How does an antibody grip a largely helical surface where leucines and isoleucines lie among glutamines, lysines and glutamates? Covering the nonpolar groups is favorable, but polar groups buried along with them need partners to replace water. The target posing this problem is a bacterial co-chaperone DjlA N-terminal domain-containing protein.

Target sequence: MIKNLFKKQKKESQNNKNILIIALLVHAAKIDENYTEIEKDIIKKVIMQLNQINLDESEKLLKLAEKKEEESNQIVEFTREIKKYSMEFRLKIIEIIWKIVYSDDTSDIYESNLIRRICGLLYIPDKYNGIIRTKVKNIEKKI

Starting antibody Fv: VH: QVQLVQSGAEVRKPGASVKVSCKASGDSFSNYVVSWVRQAPGQGLEWMGSIATMFGTSAYAQKFQGRVTITADESTSTAYMELSSLRSEDTAIYYCARSVLFFNPSSSWGKGTLVTVSS VL: DIQMTQSPSTLSASIGDRVTITCRASEGVSNSLAWYQQKPGKAPKLLIYKASRLASGAPSRFSGSGSGTDFTLTISSLQPDDFATYYCQQFLAFPHTFGGGTKLEIK

Folding the sequences together gives this model.
Amino acid sequence: MIKNLFKKQKKESQNNKNILIIALLVHAAKIDENYTEIEKDIIKKVIMQLNQINLDESEKLLKLAEKKEEESNQIVEFTREIKKYSMEFRLKIIEIIWKIVYSDDTSDIYESNLIRRICGLLYIPDKYNGIIRTKVKNIEKKI
Amino acid sequence: QVQLVQSGAEVRKPGASVKVSCKASGDSFSNYVVSWVRQAPGQGLEWMGSIATMFGTSAYAQKFQGRVTITADESTSTAYMELSSLRSEDTAIYYCARSVLFFNPSSSWGKGTLVTVSS
Amino acid sequence: DIQMTQSPSTLSASIGDRVTITCRASEGVSNSLAWYQQKPGKAPKLLIYKASRLASGAPSRFSGSGSGTDFTLTISSLQPDDFATYYCQQFLAFPHTFGGGTKLEIK
């Protein structure tokens, strides 16, 4: 009983952290006002890998994150909490966003501008954003 | 290049626990999943579980559920696998392996840690 | 759990031979399949990922094919360094199960 309560408390804290990150990914996918099933599938795969869960549970987390994103008025609601994490963690978030962008084989100006703005809100220098973009682009093309 | 350094060989009695460590070095921008895979003498590879180090979230094979705990300390770049209620059948080489998120291949492997369970 | 069945369990071949090893999944795994090479006393080494992608540092004589449930690893011209045990692994669904292995021996 006490062990299960301890596990539940850890899971709820992890879910809050997950929901904010996933909501940021959903927001990025909606930037061109075209939130597609392809982008949902990419985000579900990210959720599965980050949380070590199978598809059904990832769909549940995506729905929670979509609700959180819809209820939020501004991207700052997500980035305000994320910027409290270490620089290494915040750089990992930017890398994930670039992997999402390059996984649909498109690099448009709206996505680039959004990611640059997210970096600003997370206090990430432009040079690191550029390094990450190039690294992710090369990995996605290393086929 | 990521190198995975595992803790040394262990000898345990039945009923005890063992905790094996796996320290990663390399690219500071890396996100990874650490998997634990064991191999009994003369046998094949058996996936035990994994952890996504970013969130500390773990998955386990049903066979080990309740006996295995996989954790990570991101500040030291070290993952841990603890196996409890040891039996002689748990004698094996225990490997850690790392994969990059989204691509999920185990591209880097530790050299293995021999765990021997005997009376 | 997704069961991974490799065949043959043991294969004898001569240097220069073309070798194929098969792996069958009990459920579709799309292209989420990897192949590993393991030599005695050594850790496994990644050869192929996403069913057909050659891993960095793997020799070009190795190739992978298949999607869904049926997968093949091919060595176009067998070299002395290729005598080892080969494993497939699916990484679509947890647990990320391995095949039983194929031991490739000198004839």
């Amino acid at each position: 009983m006490i062990k299960n309560l301890f596990k539940k408390q850890k899971k709820e804290s992890q879910n809050n952290k997950n929901i904010l990150i996933i909501a940021l990914l959903v927001h990025a996918a909606k930037i061109d006002e075209n939130y597609t099933e392809i982008e949902k599938d990419i985000i579900k795969k990210v959720i599965m890998q980050l949380n070590q869960i199978n598809l059904d549970e990832s769909e549940k987390l995506l729905k929670l994150a979509e609700k959180k994103e819809e209820e939020s008025n501004q991207i700052v609601e997500f980035t305000r909490e994320i910027k409290k994490y270490s620089m290494e963690f915040r750089l990992k978030i930017i890398e994930i966003i670039w992997k999402i962008v390059y996984s649909d084989d498109t690099s448009d100006i709206y996505e680039s501008n959004l990611i640059r703005r997210i970096c600003g809100l997370l206090y990430i220098p432009d040079k690191y954003n550029g390094i990450i973009r190039t690294k992710v682009k090369n990995i996605e093309k290393k086929i | 290049q990521v190198q995975l350094v595992q803790s040394g060989a262990e000898v345990r009695k039945p009923g005890a626990s063992v905790k094996v460590s796996c320290k990663a070095s390399g690219d500071s921008f890396s996100n990874y999943v650490v998997s634990w895979v064991r191999q009994a003498p003369g046998q094949g590879l058996e996936w035990m579980g994994s952890i996504a180090t970013m969130f500390g979230t773990s998955a386990y094979a049903q066979k080990f559920q309740g006996r295995v705990t996989i954790t990570a300390d991101e500040s030291t770049s070290t993952a841990y696998m603890e196996l409890s209620s040891l039996r002689s059948e748990d004698t094996a080489i225990y490997y850690c392996a790392r994969s990059v998120l989204f691509f999920n291949p185990s591209s880097s492997w530790g050299k293995g840690t021999l765990v021997t369970v005997s009376s | 759990d997704i069961q991974m069945t490799q065949s043959p369990s043991t294969l004898s071949a001569s240097i220069g031979d073309r070798v194929t090893i098969t792996c069958r999944a009990s459920e579709g795994v799309s292209n989420s399949l990897a192949w590993y090479q393991q030599k005695p006393g050594k850790a496994p080494k990644l050869l192929i990922y996403k069913a057909s992608r050659l891993a960095s540092g793997a020799p070009s004589r190795f190739s992978g094919s298949g999607s869904g449930t049926d997968f093949t690893l091919t060595i176009s011209s067998l070299q002395p360094d290729d005598f080892a045990t080969y494993y497939c692994q699916q990484f679509l669904a947890f647990p990320h199960t391995f095949g039983g292995g194929t031991k490739l021996e000198i004839k």

All complexes here are modeled, and all binding outcomes are predicted from them rather than measured. Numbering runs sequentially along each chain, and each mutant is compared with the baseline, the best design so far.

## Mutant 1

Heavy Ser50Arg/Leu101Phe with light Tyr49Arg ranks far worse. In the starting design, heavy Ser50 hydrogen-bonds to target Gln52, heavy Leu101 rests against target Gln49, and light Tyr49 makes no lasting contact. Arginine may be too bulky to replace the serine, but the mutant has no reliable modeled placement to confirm this.

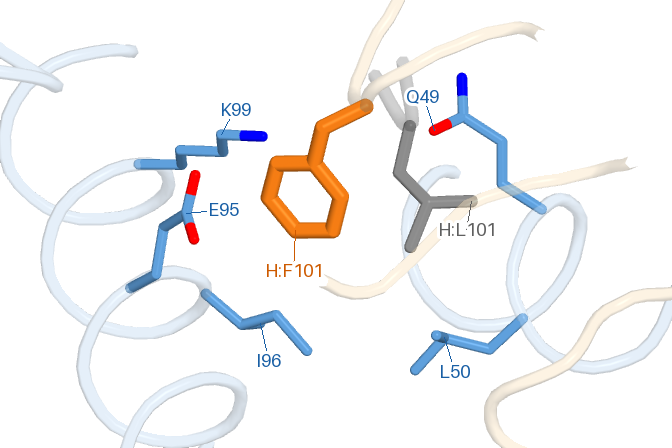
Heavy Leu101Phe overlaid on the baseline pose near target Gln49, Leu50 and Lys99, with the old side chain gray, the new one orange and target residues blue. Throughout, dashed lines are the polar contacts of just the one model drawn; the text counts only contacts that most of the models share.

## Mutant 2

Predicted binding is far weaker with heavy Ser30Met/Ile51Ser and light Tyr49Glu. Heavy Ser30 only grazes target Lys92 and Lys135, and heavy Ile51 grazes target Gln52. Such marginal contacts do not explain why the mutant cannot be placed with confidence.

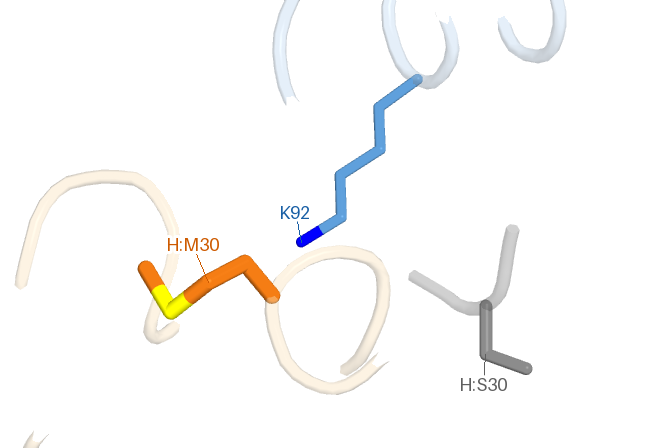
Heavy Ser30Met overlaid on the baseline pose beside target Lys92.

## Mutant 3

Heavy Asn31Asp/Val33Ile with light Ala93Asn ranks better and becomes the baseline. Heavy Asn31 scarcely reaches target Glu95, whereas aspartate forms a salt bridge with target Lys99, which may outweigh repulsion from Glu95. The larger heavy Ile33 packs against target Gln49 instead of Gln52, and light Asn93 firms up a faint contact with target Asn54.

The antibody also shifts, bringing heavy Val100 onto target Ile139 and heavy Phe102 onto target Ile100. No single mutation can take the credit.

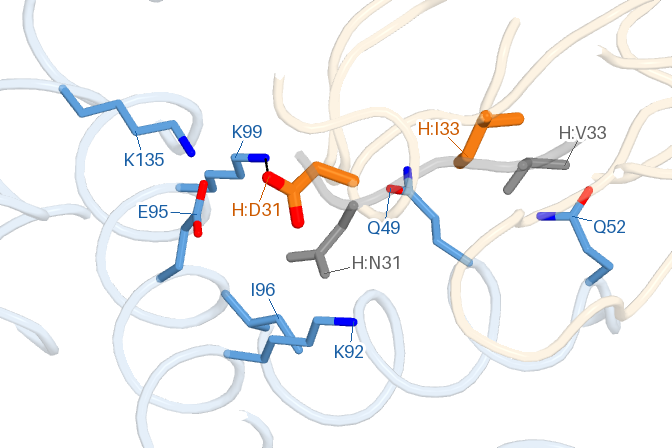
Heavy Asn31Asp/Val33Ile with target Gln49, Gln52, Glu95 and Lys99.

## Mutant 4

Combining heavy Thr57His/Asn104Lys with light Phe94Glu is predicted to be strongly deleterious. In the baseline, heavy Thr57 hydrogen-bonds to the backbone of target Leu50, heavy Asn104 brushes target Ser103, and light Phe94 covers target Gln52, Ile53 and Asn54. No dependable complex emerges. Losing the threonine hydroxyl and putting a charge beside target Ile53 are both plausible costs.

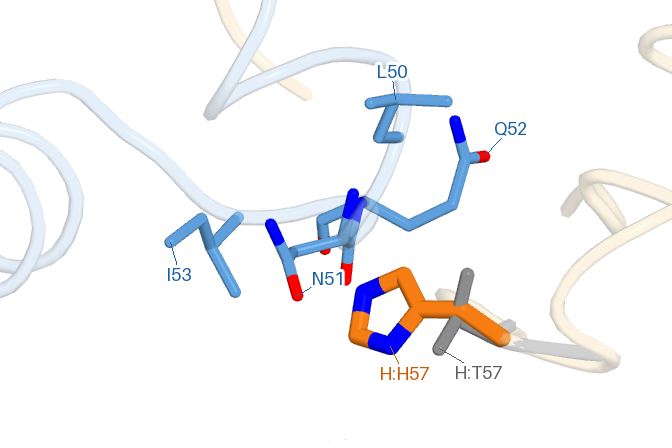
Heavy Thr57His overlaid on the baseline pose near target Leu50, Asn51, Gln52 and Ile53.

## Mutant 5

Heavy Leu101Gln with light Arg53Lys/Phe94Ser ranks far worse. Heavy Leu101 now has only glancing contacts, and lysine could in principle preserve the salt bridge from light Arg53 to target Asp105. Suspicion therefore falls on light Ser94, which offers much less packing surface than phenylalanine, though the pose is too uncertain to tell.

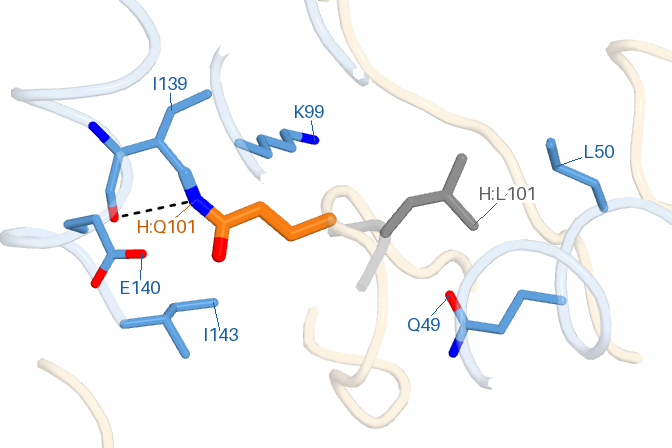
Heavy Leu101Gln among target Gln49, Leu50, Lys99 and Glu140.

## Mutant 6

With heavy Ser50Tyr/Phe102Tyr and light Phe94Thr, predicted binding is much weaker. Heavy Phe102 normally nestles against target Val46, Ile96 and Ile100, where an added hydroxyl might lack a partner. Heavy Tyr50 could also crowd target Gln52 while light Thr94 covers less of it. Without a trustworthy pose, these remain inferences.

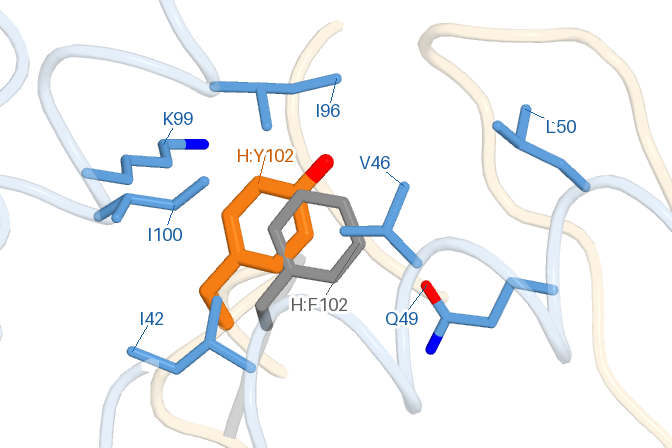
Heavy Phe102Tyr among target Val46, Leu50, Ile96 and Ile100.

## Mutant 7

Light Ser32Asn/Leu92Tyr/His96Arg is predicted to be beneficial, and all three mutations carry forward. Light Leu92 only skims target Met48, but the larger tyrosine packs against target Leu55. Light Arg96 gains faint contact with target Met48 and Gln49, while light position 32 stays unengaged.

Nearby, light Asn93 gains a hydrogen bond to the backbone of target Leu55, and light Phe94 trades its backbone bond with target Asn54 for packing on Met48. Better coverage of this nonpolar patch probably helps.

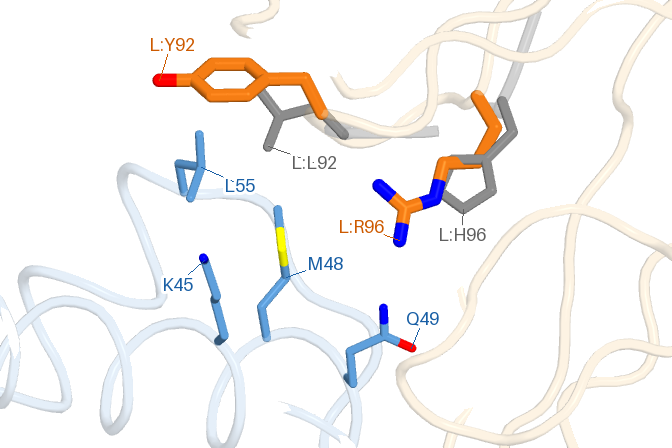
Light Leu92Tyr/His96Arg with target Lys45, Met48, Gln49 and Leu55.

## Mutant 8

Heavy Ser50Pro/Phe102Leu with light Tyr49Thr ranks far worse. Proline touches target Gln52 but loses serine's hydrogen bond. As the antibody shifts, heavy Leu102 leaves target Val46, Ile96 and Ile100 for Phe89 and Lys92, and light Thr49 loses the tyrosine's contact with target Ile143. Hydrophobicity alone may not replace the shape of a phenyl ring.

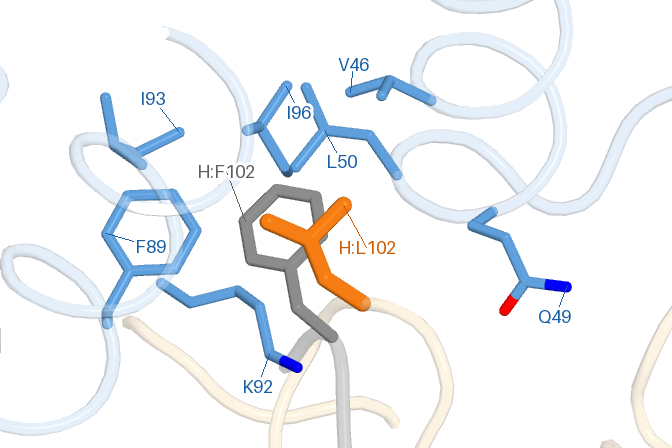
Heavy Phe102Leu near target Gln49, Leu50, Phe89 and Lys92, with the baseline antibody overlaid on the new pose.

## Mutant 9

Predicted binding is stronger with light Tyr49Arg/Arg53Leu/Phe94Leu, which becomes the baseline. Light Arg49 still packs against target Ile143, presumably using its long aliphatic stem. Light Leu94 keeps target Met48, Gln52 and Ile53 but releases Asn54.

Light Leu53 gives up salt bridges to target Asp105 and Glu140, so the local contacts do not explain the gain. Adjustments elsewhere may contribute: heavy Asp31, by now paired with target Lys92, switches to Lys135 and packs against Lys99.

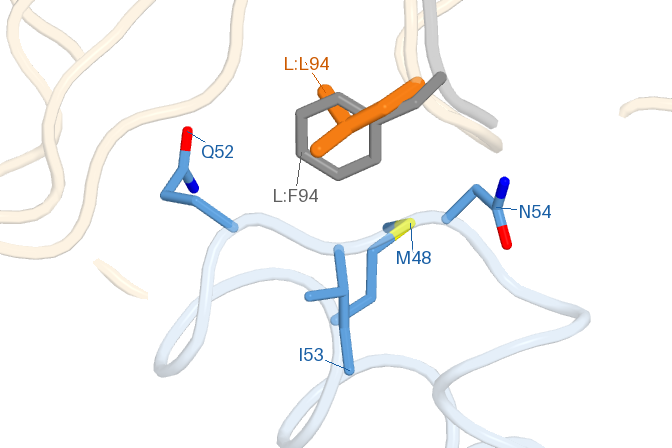
Light Phe94Leu beside target Met48, Gln52, Ile53 and Asn54.

## Mutant 10

Heavy Val100Tyr with light Arg49Tyr/Leu94Ile ranks worse. Heavy Tyr100 adds target Lys99 to valine's contacts, light Tyr49 retains target Ile143, and light Ile94 exchanges target Met48 for Asn54. Meanwhile, heavy Phe102 and Phe103 lose target Val46 and Ile42, respectively. The added contact apparently fails to repay the lost nonpolar packing.

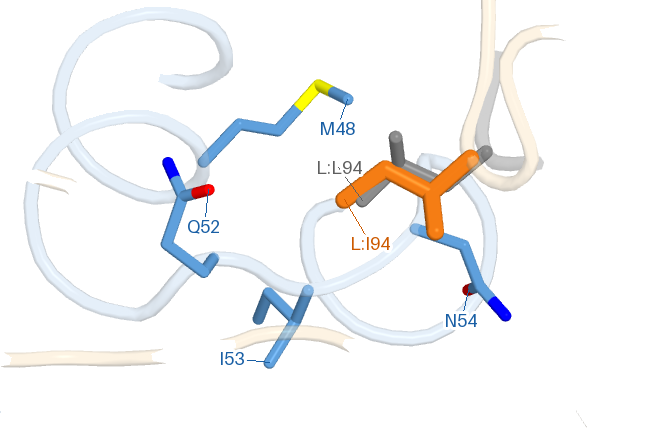
Light Leu94Ile beside target Met48, Gln52, Ile53 and Asn54.

## Mutant 11

Heavy Ser58Arg/Ala59Thr plus light Ser56Arg is predicted to be deleterious. Both heavy positions meet target Gln52 much as before. Light Arg56 leans on target Lys142 and loses the backbone-to-backbone hydrogen bond with Ile143. Heavy Val100 also loses target Ile143 and heavy Asp31 its salt bridge, suggesting a poorer fit around the target's C-terminal end.

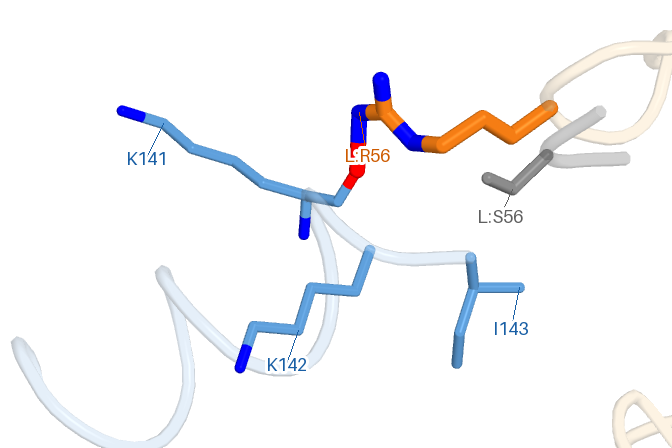
Light Ser56Arg near target Lys141, Lys142 and Ile143.

## Mutant 12

Predicted binding is far weaker for heavy Asp31Gly/Ser50Met/Phe103Val. Heavy Phe103 spans target Ile42, Lys45, Val46, Ser103 and Asp104, whereas valine makes no stable contact in the shifted complex. Glycine removes the salt bridge to target Lys135, and methionine replaces the hydrogen bond to target Gln52 with simple packing. Any of these losses could matter.

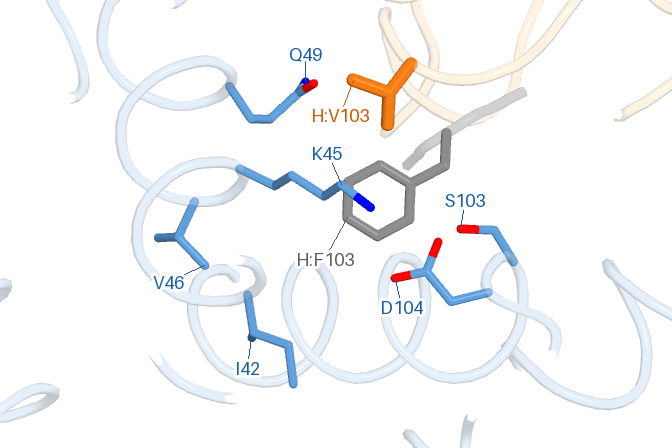
Heavy Phe103Val with target Ile42, Lys45, Val46 and Gln49.

## Mutant 13

Heavy Asp31Ala/Phe102Gly with light Arg49Thr ranks worse. Lacking a side chain, heavy Gly102 makes only a backbone hydrogen bond to target Gln49. Heavy Ala31 cannot form a salt bridge and moves to target Glu88 and Phe89, while light Thr49 loses target Ile143. The repositioned antibody finds new hydrogen bonds through heavy Ser28 and Ser30, which may soften the penalty.

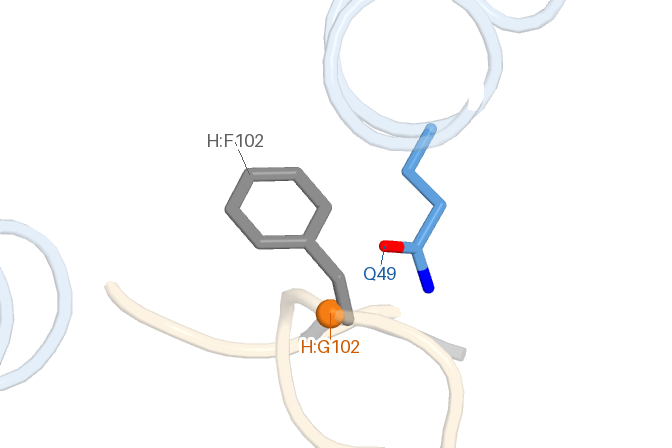
Heavy Phe102Gly beside target Gln49, with the baseline antibody overlaid on the new pose.

## Mutant 14

Together, heavy Phe55Tyr/Leu101Glu and light Arg49Tyr are predicted to be deleterious. Heavy Tyr55 keeps the packing against target Ile21 and Leu50 and adds a hydrogen bond to Asn18. Heavy Glu101 turns a glancing contact with target Lys99 into a salt bridge.

However, the pose moves, heavy Asp31 loses target Lys99 and Lys135, and light position 49 disengages. The new glutamate also lies near the like-charged target Glu95. New polar bonds seem to cost more here than they return.

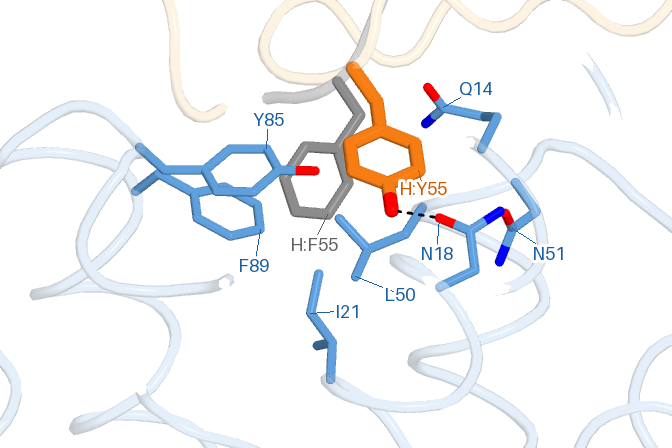
Heavy Phe55Tyr near target Asn18, Ile21, Leu50 and Phe89, with the baseline antibody overlaid on the new pose.

## Mutant 15

Heavy Ile33Leu/Ser50Arg/Phe102Ser ranks far worse and yields no credible pose. The mutations reshape a side chain resting on target Gln49, enlarge the small partner of target Gln52, and remove the ring lying against target Val46, Ile96 and Ile100. The latter two changes are the likelier causes, given earlier mutants at those positions.

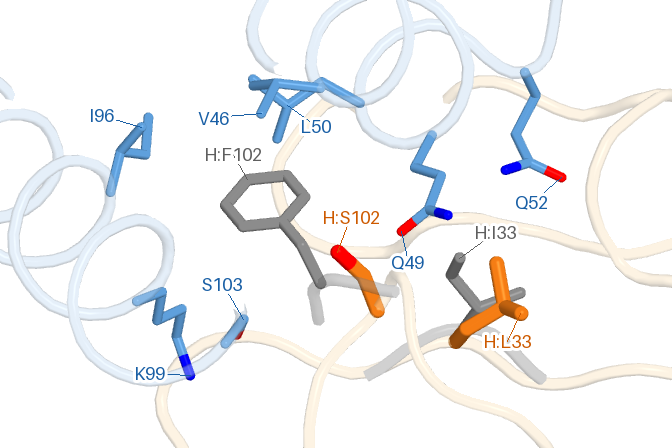
Heavy Ile33Leu/Phe102Ser overlaid on the baseline pose near target Val46, Gln49, Gln52 and Ile96.

## What the target favors

The best design is mutant 9, which ranks far better than the start and has a confidently modeled interface. It carries heavy Asn31Asp/Val33Ile and light Ser32Asn/Tyr49Arg/Arg53Leu/Leu92Tyr/Ala93Asn/Phe94Leu/His96Arg.

Final sequence: VH: QVQLVQSGAEVRKPGASVKVSCKASGDSFSDYIVSWVRQAPGQGLEWMGSIATMFGTSAYAQKFQGRVTITADESTSTAYMELSSLRSEDTAIYYCARSVLFFNPSSSWGKGTLVTVSS VL: DIQMTQSPSTLSASIGDRVTITCRASEGVSNNLAWYQQKPGKAPKLLIRKASLLASGAPSRFSGSGSGTDFTLTISSLQPDDFATYYCQQFYNLPRTFGGGTKLEIK

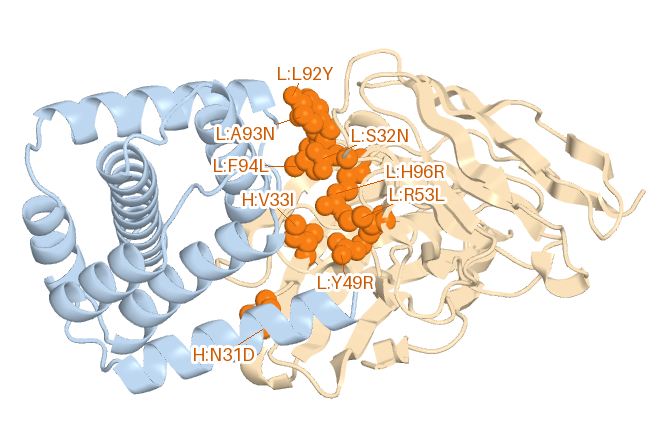
The whole final complex, with the target pale blue, the antibody pale orange and side chains that differ from the start as orange spheres.

Because the mutations come in groups, preferences at single positions are inferences. The predictions favor a core of phenylalanines at heavy 102 and 103, covering target Ile42, Val46, Leu50, Ile96 and Ile100. Around it they favor a small hydrogen-bonding residue at heavy 50 for target Gln52, threonine at heavy 57 for the backbone of target Leu50, and a carboxylate at heavy 31 within reach of the target's lysines.

On the light chain, they favor tyrosine at 92 and asparagine at 93 against target Leu55, leucine or phenylalanine at 94 against target Met48 and Ile53, and arginine or tyrosine at 49 with serine at 56 beside target Ile143.

They argue against replacing either core ring, enlarging heavy 50, making light 94 small or charged, or adding polar bonds that displace existing contacts.